Interviewer: The target is a putative pterin-4-alpha-carbinolamine dehydratase: MSGILAPEELTEALKRLPGWSGDGEGIERTAELPGFATAIAVVDRVAAIAEQLDHHPDIDIRWRTLTFRCSTHSAGGVTARDLDLAARIEEVLAGVS

The starting binder is a nanobody, numbered sequentially: QVQLQESGGGLVQAGGSLRLSCAASGNISGIIYMGWYRQAPGKEREFVAGIYSVIIVYADSVKGRFTISRDNAKNTVYLQMNSLKPEDTAVYYCAAQARSADYNYWGQGTQVTVSS

Here is the predicted structure of the unmutated complex.
């Protein structure tokens, strides 16, 4: 069986990740930063984490607004790897507030 | 490879308690998830509780009655099951996921039977 989260499992997990939303196809988080330089610094920190985990988000950069989208494409959905990455992204975002 | 061994199942009266254990061995350094699932006869396997890094998640049907915990020194996850009901009767399976994999490792399961 793939590592894809069951629907109830994902719903309950997202309650523990305020600001994250989505479904079994993918989860996302949008954050507005104080400025563009801060947004890019966040992207750089997330990139380093993604390389350590060998698991990468999609990143949309619109000036100082970032959207992170996480999915495990090889499994065809959201797995525990996506939740691990999401939690790490939250740590980075918390560090710049 | 990760190997998972469940223990602690058995027969218990309704209202009673059981504690399940799942010991992980093998290449365990990359485990990012451990959790419990259950399967009653004629039903699909369903999620019970899981630990995702620092996030603990419970199915609605067990909230307030079951507690999941992990002892990292022993590489063991526990499921404390209180206020058991006949509908909790099932084979309980431990699952784990490593950072390097997009599939779960599974234990063999342990039977929990709750009599009325």
């Amino acid at each position: 069986m793939s590592g894809i989260l069951a629907p109830e499992e994902l719903t309950e997990a997202l309650k523990r990740l305020p600001g994250w939303s989505g479904d079994g196809e993918g989860i996302e988080r949008t954050a507005e930063l104080p400025g563009f330089a801060t947004a890019i610094a966040v992207v750089d920190r997330v990139a380093a984490i993604a390389e350590q985990l060998d698991h990468h988000p999609d990143i949309d950069i619109r000036w100082r607004t970032l959207t992170f989208r996480c999915s495990t494409h090889s499994a065809g959905g959201v797995t525990a790897r996506d939740l691990d990455l999401a939690a790490r992204i939250e740590e980075v975002l918390a560090g710049v507030s | 490879q990760v190997q998972l061994q469940e223990s602690g199942g058995g027969l218990v009266q309704a209202g009673g308690s059981l504690r399940l254990s799942c010991a992980a061995s093998g290449n365990i350094s990359g485990i990012i998830y451990m959790g419990w699932y259950r399967q009653a006869p004629g039903k699909e396997r369903e999620f019970v509780a899981g630990i995702y890094s620092v996030i603990i998640v419970y199915a609605d049907s067990v909230k307030g009655r079951f507690t999941i915990s992990r002892d990292n020194a022993k590489n063991t996850v526990y499921l404390q099951m209180n206020s058991l009901k006949p509908e909790d009767t099932a084979v309980y399976y431990c699952a784990a996921q490593a950072r390097s994999a997009d599939y779960n490792y599974w234990g063999q399961g342990t039977q929990v039977t709750v009599s009325s």

All structures here, and all judgments about binding, are computed rather than measured.

How does lysine in place of the binder's Tyr52 affect affinity?

Designer: Predicted affinity falls sharply. This CDR2 tyrosine lies against the target's Leu5, Glu9, Ala80 and Leu83 and hydrogen-bonds to Glu9. The lysine mutant cannot be placed reliably, which suggests a flexible, charged chain is no substitute for the ring.

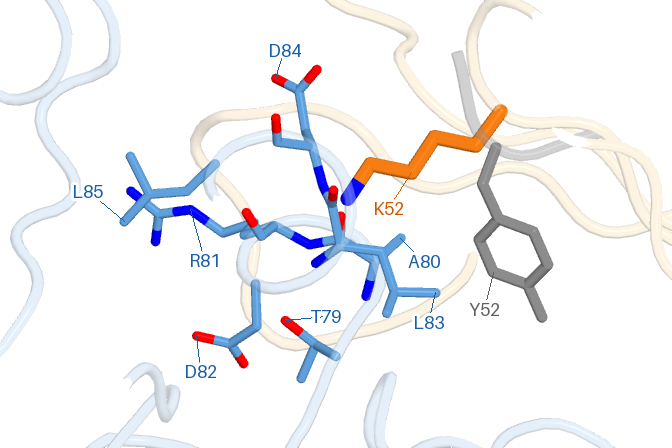
Lysine (orange) in place of Tyr52 (gray), overlaid on the earlier pose, with target residues including Ala80 and Leu83 in blue. Here and below, any dashes link polar atoms that lie close in one sampled model; the text counts only contacts that most of the models share.

Interviewer: How does threonine in place of Ser53 look?

Designer: Unremarkable, with predicted binding about the same. In CDR2, serine only grazes the target's Asp84, whereas threonine hydrogen-bonds to it. The binder's Asn104 also gains a backbone hydrogen bond with the target's Met1, but the additions bring no clear benefit, so serine stays.

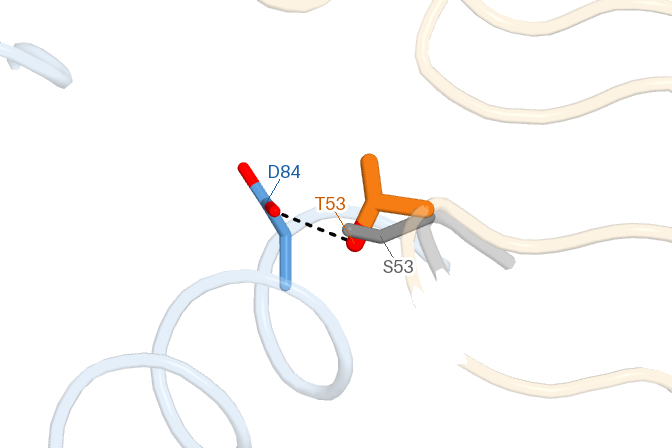
Threonine in place of Ser53, beside the target's Asp84.

Interviewer: Is isoleucine in place of Val57 a downgrade from the baseline?

Designer: Yes, a predicted downgrade. This CDR2 valine rests on the target's helical Glu12 and Ala13. Isoleucine also reaches Glu9, but the binder's Tyr52 loses touch with the target's Leu5. The extra bulk may disturb the neighboring fit.

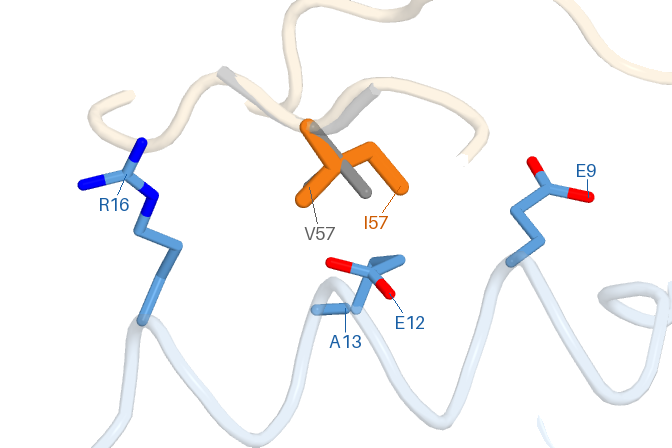
Isoleucine in place of Val57, with the target's Glu9, Glu12, Ala13 and Arg16.

Interviewer: With isoleucine in place of Arg99, is binding increased, decreased or unchanged?

Designer: Decreased, in the prediction. From CDR3, arginine leans on the target's Leu53 and makes a backbone hydrogen bond to its Arg81. The mutant has no dependable pose; perhaps a branched, nonpolar side chain suits this partly charged patch poorly.

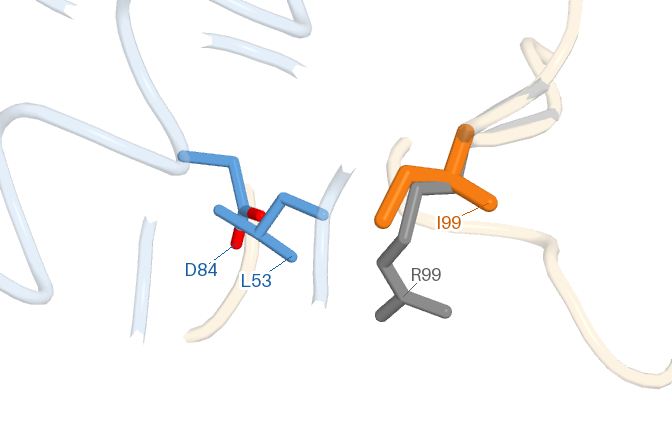
Isoleucine in place of Arg99, with the target's Leu53 and Asp84.

Interviewer: What's the verdict on lysine in place of Arg99?

Designer: Indifferent: no real change is expected, so arginine stays. Lysine keeps the backbone bond to the target's Arg81 and loses the Leu53 contact, while the binder's Asn104 gains a backbone bond with the target's Met1. A long, positive side chain seems sufficient here.

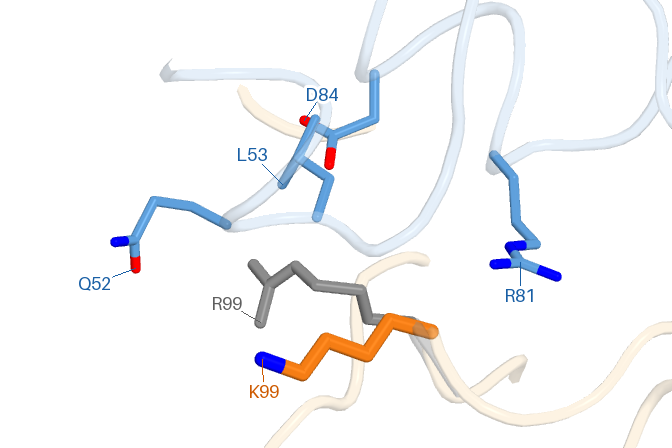
Lysine in place of Arg99, with the target's Gln52, Leu53, Arg81 and Asp84.

Interviewer: Suppose someone puts leucine in place of Asp102. Is that an upgrade?

Designer: No, a predicted downgrade. This CDR3 aspartate pairs backbones with the target's Gly3, hydrogen-bonds to Ser74 and the Ala75 backbone, and nestles against Ala75. Leucine's side chain cannot hydrogen-bond, which may be why the mutant's placement is uncertain.

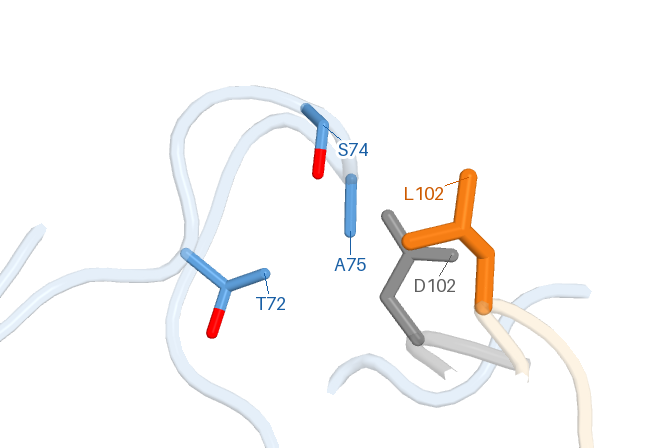
Leucine in place of Asp102, with the target's Thr72, Ser74 and Ala75.

Interviewer: Evaluate alanine in place of Tyr33.

Designer: Predicted affinity increases, and this mutant becomes the baseline. The CDR1 tyrosine hydrogen-bonds to the target's Glu9 and presses on Ala80; alanine merely brushes Ala80. The binder's Ile55 and Tyr103 gain contact with the target's Ala13 and Met1, respectively, while its Ile32 and Tyr52 lose the target's Asp84 and Leu5. Removing the ring may let the binder settle differently, though the contacts don't clearly explain the gain.

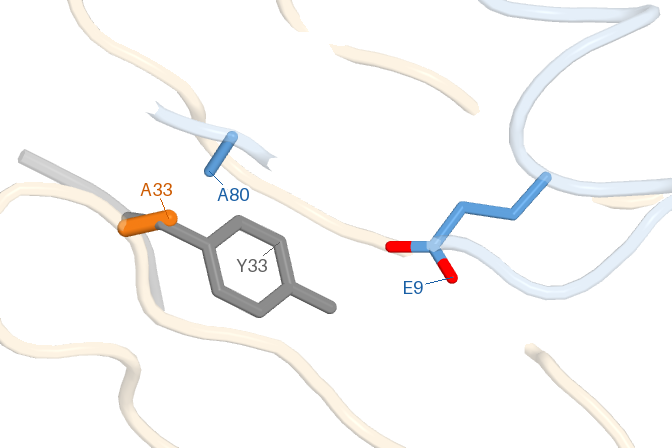
Alanine in place of Tyr33, with the target's Glu9 and Ala80.

Interviewer: How does asparagine in place of Asp102 look?

Designer: Modelled binding is essentially unchanged, so aspartate stays. In this baseline, aspartate forms a salt bridge with the target's Arg81. Asparagine gives that up but keeps the Gly3, Ser74 and Ala75 contacts, suggesting the charge is dispensable. The new contacts of the binder's Ile55 and Tyr103 also disappear.

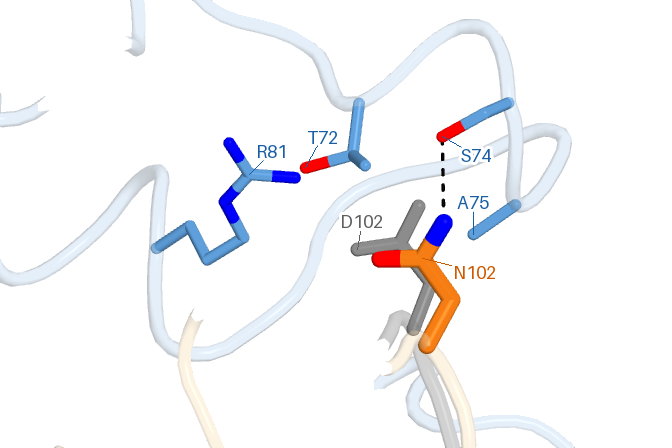
Asparagine in place of Asp102, with the target's Thr72, Ser74, Ala75 and Arg81.

Interviewer: On this baseline, is lysine in place of Tyr52 a downgrade?

Designer: Yes, a large predicted one. Tyrosine still hydrogen-bonds to the target's Glu9 and sits against Glu9, Ala80 and Leu83, and the lysine mutant again finds no convincing pose.

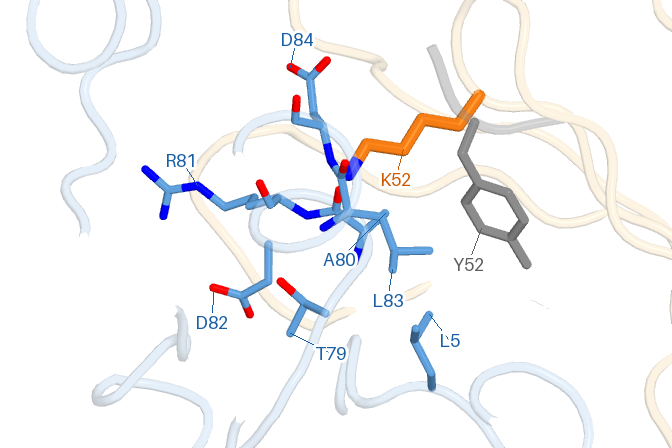
Lysine in place of Tyr52, overlaid on the earlier pose, with target residues including Leu5, Ala80 and Leu83.

Interviewer: How would you classify binding with tyrosine in place of Asp102?

Designer: Decreased, as computed. Tyrosine keeps the backbone bond with the target's Gly3 and lies against Thr72 and Ser74, but forfeits the Ser74 hydrogen bond and the Ala75 and Arg81 contacts. The binder's Ile55 also leaves the target's Ala13. Taken with leucine and asparagine, this points to a preference for a small polar side chain.

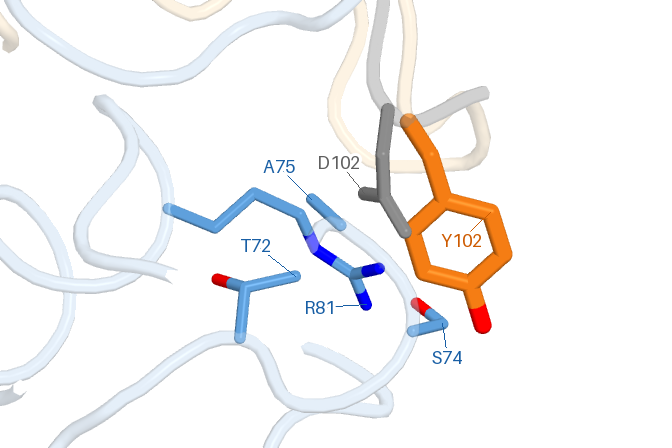
Tyrosine in place of Asp102, with the target's Thr72, Ser74, Ala75 and Arg81.

Interviewer: What's the verdict on aspartate in place of Tyr52?

Designer: Unfavorable: much weaker predicted binding, with no trustworthy pose. Aspartate could repel the target's Glu9, but since lysine also fares badly, the likelier common cause is losing the ring's fit against Glu9, Ala80 and Leu83.

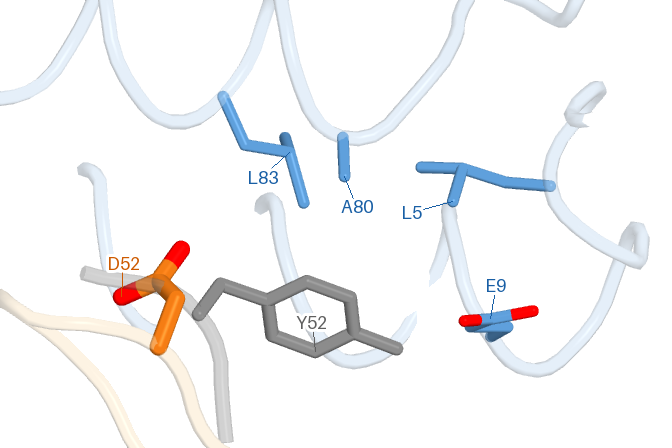
Aspartate in place of Tyr52, overlaid on the earlier pose, with the target's Leu5, Glu9, Ala80 and Leu83.

Interviewer: Would methionine in place of Ile55 be an upgrade?

Designer: Yes, a predicted upgrade, and it joins Ala33 in the baseline. This CDR2 isoleucine touches the target's Ala13 and Arg16; methionine keeps both and reaches Leu17, plausibly because it is longer and more flexible. The binder's Arg99 also gains a salt bridge with the target's Asp84, and its Tyr103 meets the target's Ser2.

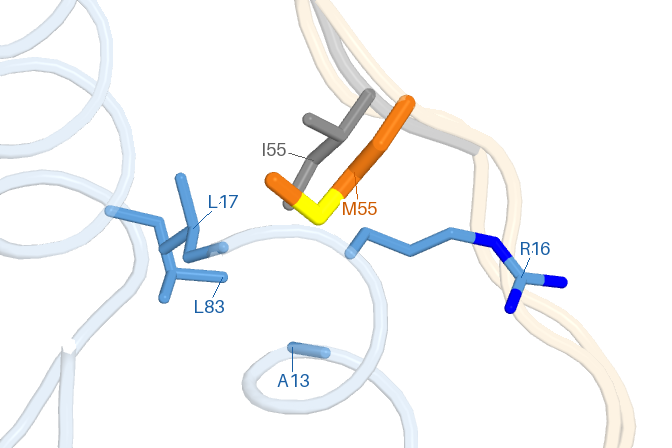
Methionine in place of Ile55, with the target's Ala13, Arg16, Leu17 and Leu83.

Interviewer: What does leucine in place of Asn104 do to affinity?

Designer: Predicted affinity decreases. Leucine preserves this CDR3 position's backbone bond with the target's Met1 and adds contact with Gly3. However, the binder's Gln97 loses its hydrogen bond to the target's Ala80 backbone, and the binder's Arg99 and Tyr103 lose the contacts they just gained. Those losses probably outweigh the added packing.

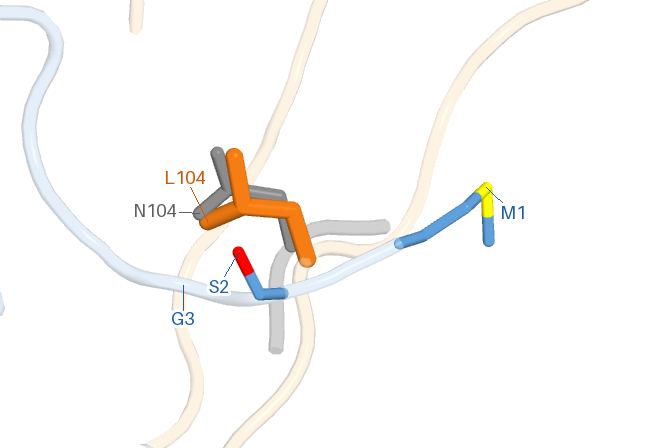
Leucine in place of Asn104, with the target's Met1, Ser2 and Gly3.

Interviewer: How does tyrosine in place of Ile32 look?

Designer: Poor; modelled binding deteriorates. This CDR1 isoleucine rests against the target's Ala80 and Arg81. Tyrosine keeps both and adds Asp84, so the contacts don't explain the decline.

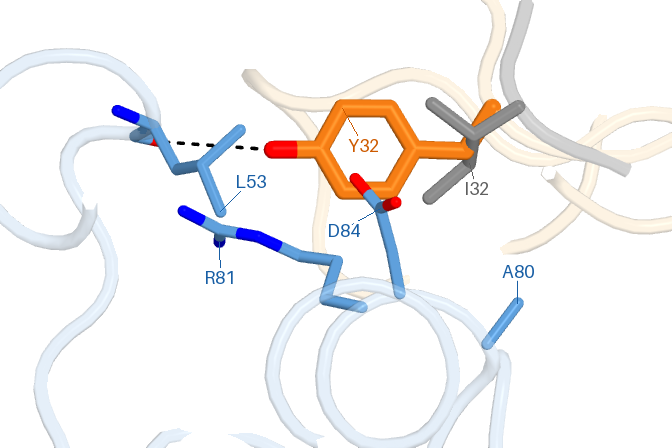
Tyrosine in place of Ile32, with the target's Leu53, Ala80, Arg81 and Asp84.

Interviewer: Is lysine in place of Ala33 a downgrade?

Designer: No, a predicted upgrade, and the mutation is kept. Where alanine hardly reaches the target's Ala80, lysine lies against it and forms a salt bridge with Glu9. That charge pairing, without tyrosine's broad ring, may explain the gain. The binder's Tyr37 also gains packing against that glutamate, and its Asp102 shifts from the target's Ala75 to Thr72.

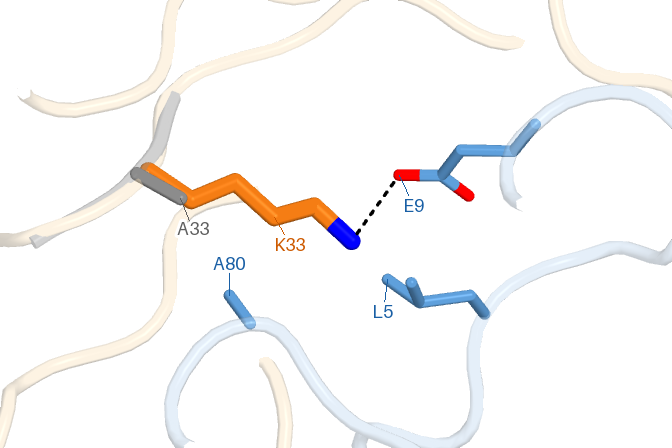
Lysine in place of Ala33, with the target's Leu5, Glu9 and Ala80.

Interviewer: Classify binding with phenylalanine in place of Tyr58.

Designer: About unchanged in the prediction, so tyrosine stays. Either ring at this CDR2 position only skims the target's Glu12, so the hydroxyl seems to contribute little.

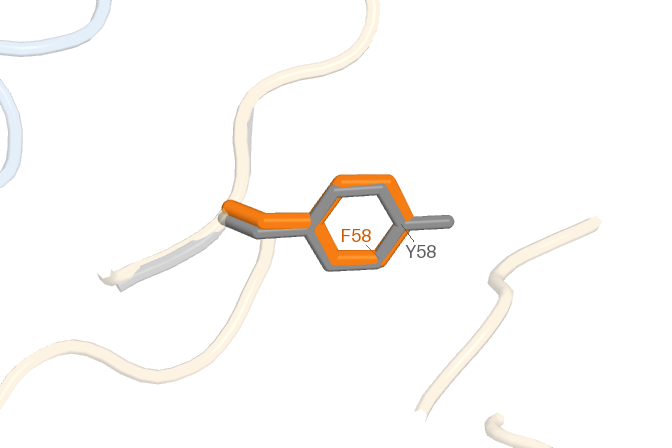
Phenylalanine in place of Tyr58, with no target residue near enough to be drawn.

Interviewer: What's the verdict on aspartate in place of Ser100?

Designer: Indifferent: no real change is predicted, and serine stays. This CDR3 serine has no consistent contact, and aspartate only grazes the target's Arg81, apparently too lightly for the opposite charges to help.

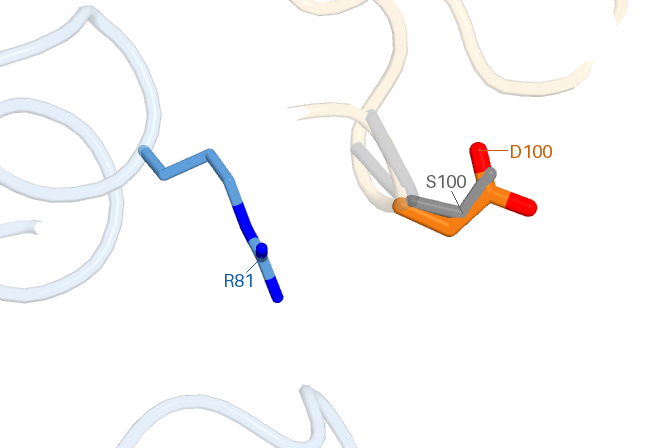
Aspartate in place of Ser100, with the target's Arg81.

Interviewer: Which design is best overall?

Designer: The one with lysine in place of Tyr33 and methionine in place of Ile55. It is predicted to bind far better than the start, with a confidently modelled interface: QVQLQESGGGLVQAGGSLRLSCAASGNISGIIKMGWYRQAPGKEREFVAGIYSVMIVYADSVKGRFTISRDNAKNTVYLQMNSLKPEDTAVYYCAAQARSADYNYWGQGTQVTVSS

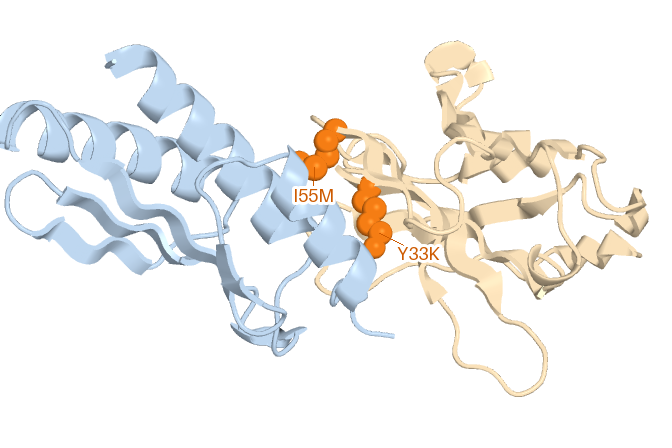
The final complex, with the target pale blue, the binder pale orange and the side chains that differ from the start as orange spheres.

Interviewer: What does this target want from a binder?

Designer: The predictions favor surrounding the target's Glu9 with the binder's Lys33, Tyr52 and framework residues Tyr37 and Phe47. Tyr52 also spans to the target's Ala80 and Leu83. Along the target's Glu12 to Leu17 stretch, they favor a compact valine at binder position 57 and a flexible methionine at 55.

In CDR3, they favor a long, positive side chain at 99, near the target's Asp84, and a small polar one at 102 that can hydrogen-bond to the target's Ser74. Binder positions 53, 58 and 100 tolerate the mutations tried.

Above all, the predictions disfavor replacing Tyr52 with a charged residue. They also argue against tyrosine at 32, isoleucine at 57 or 99, leucine or tyrosine at 102, and leucine at 104, even where the new side chain touches more of the target.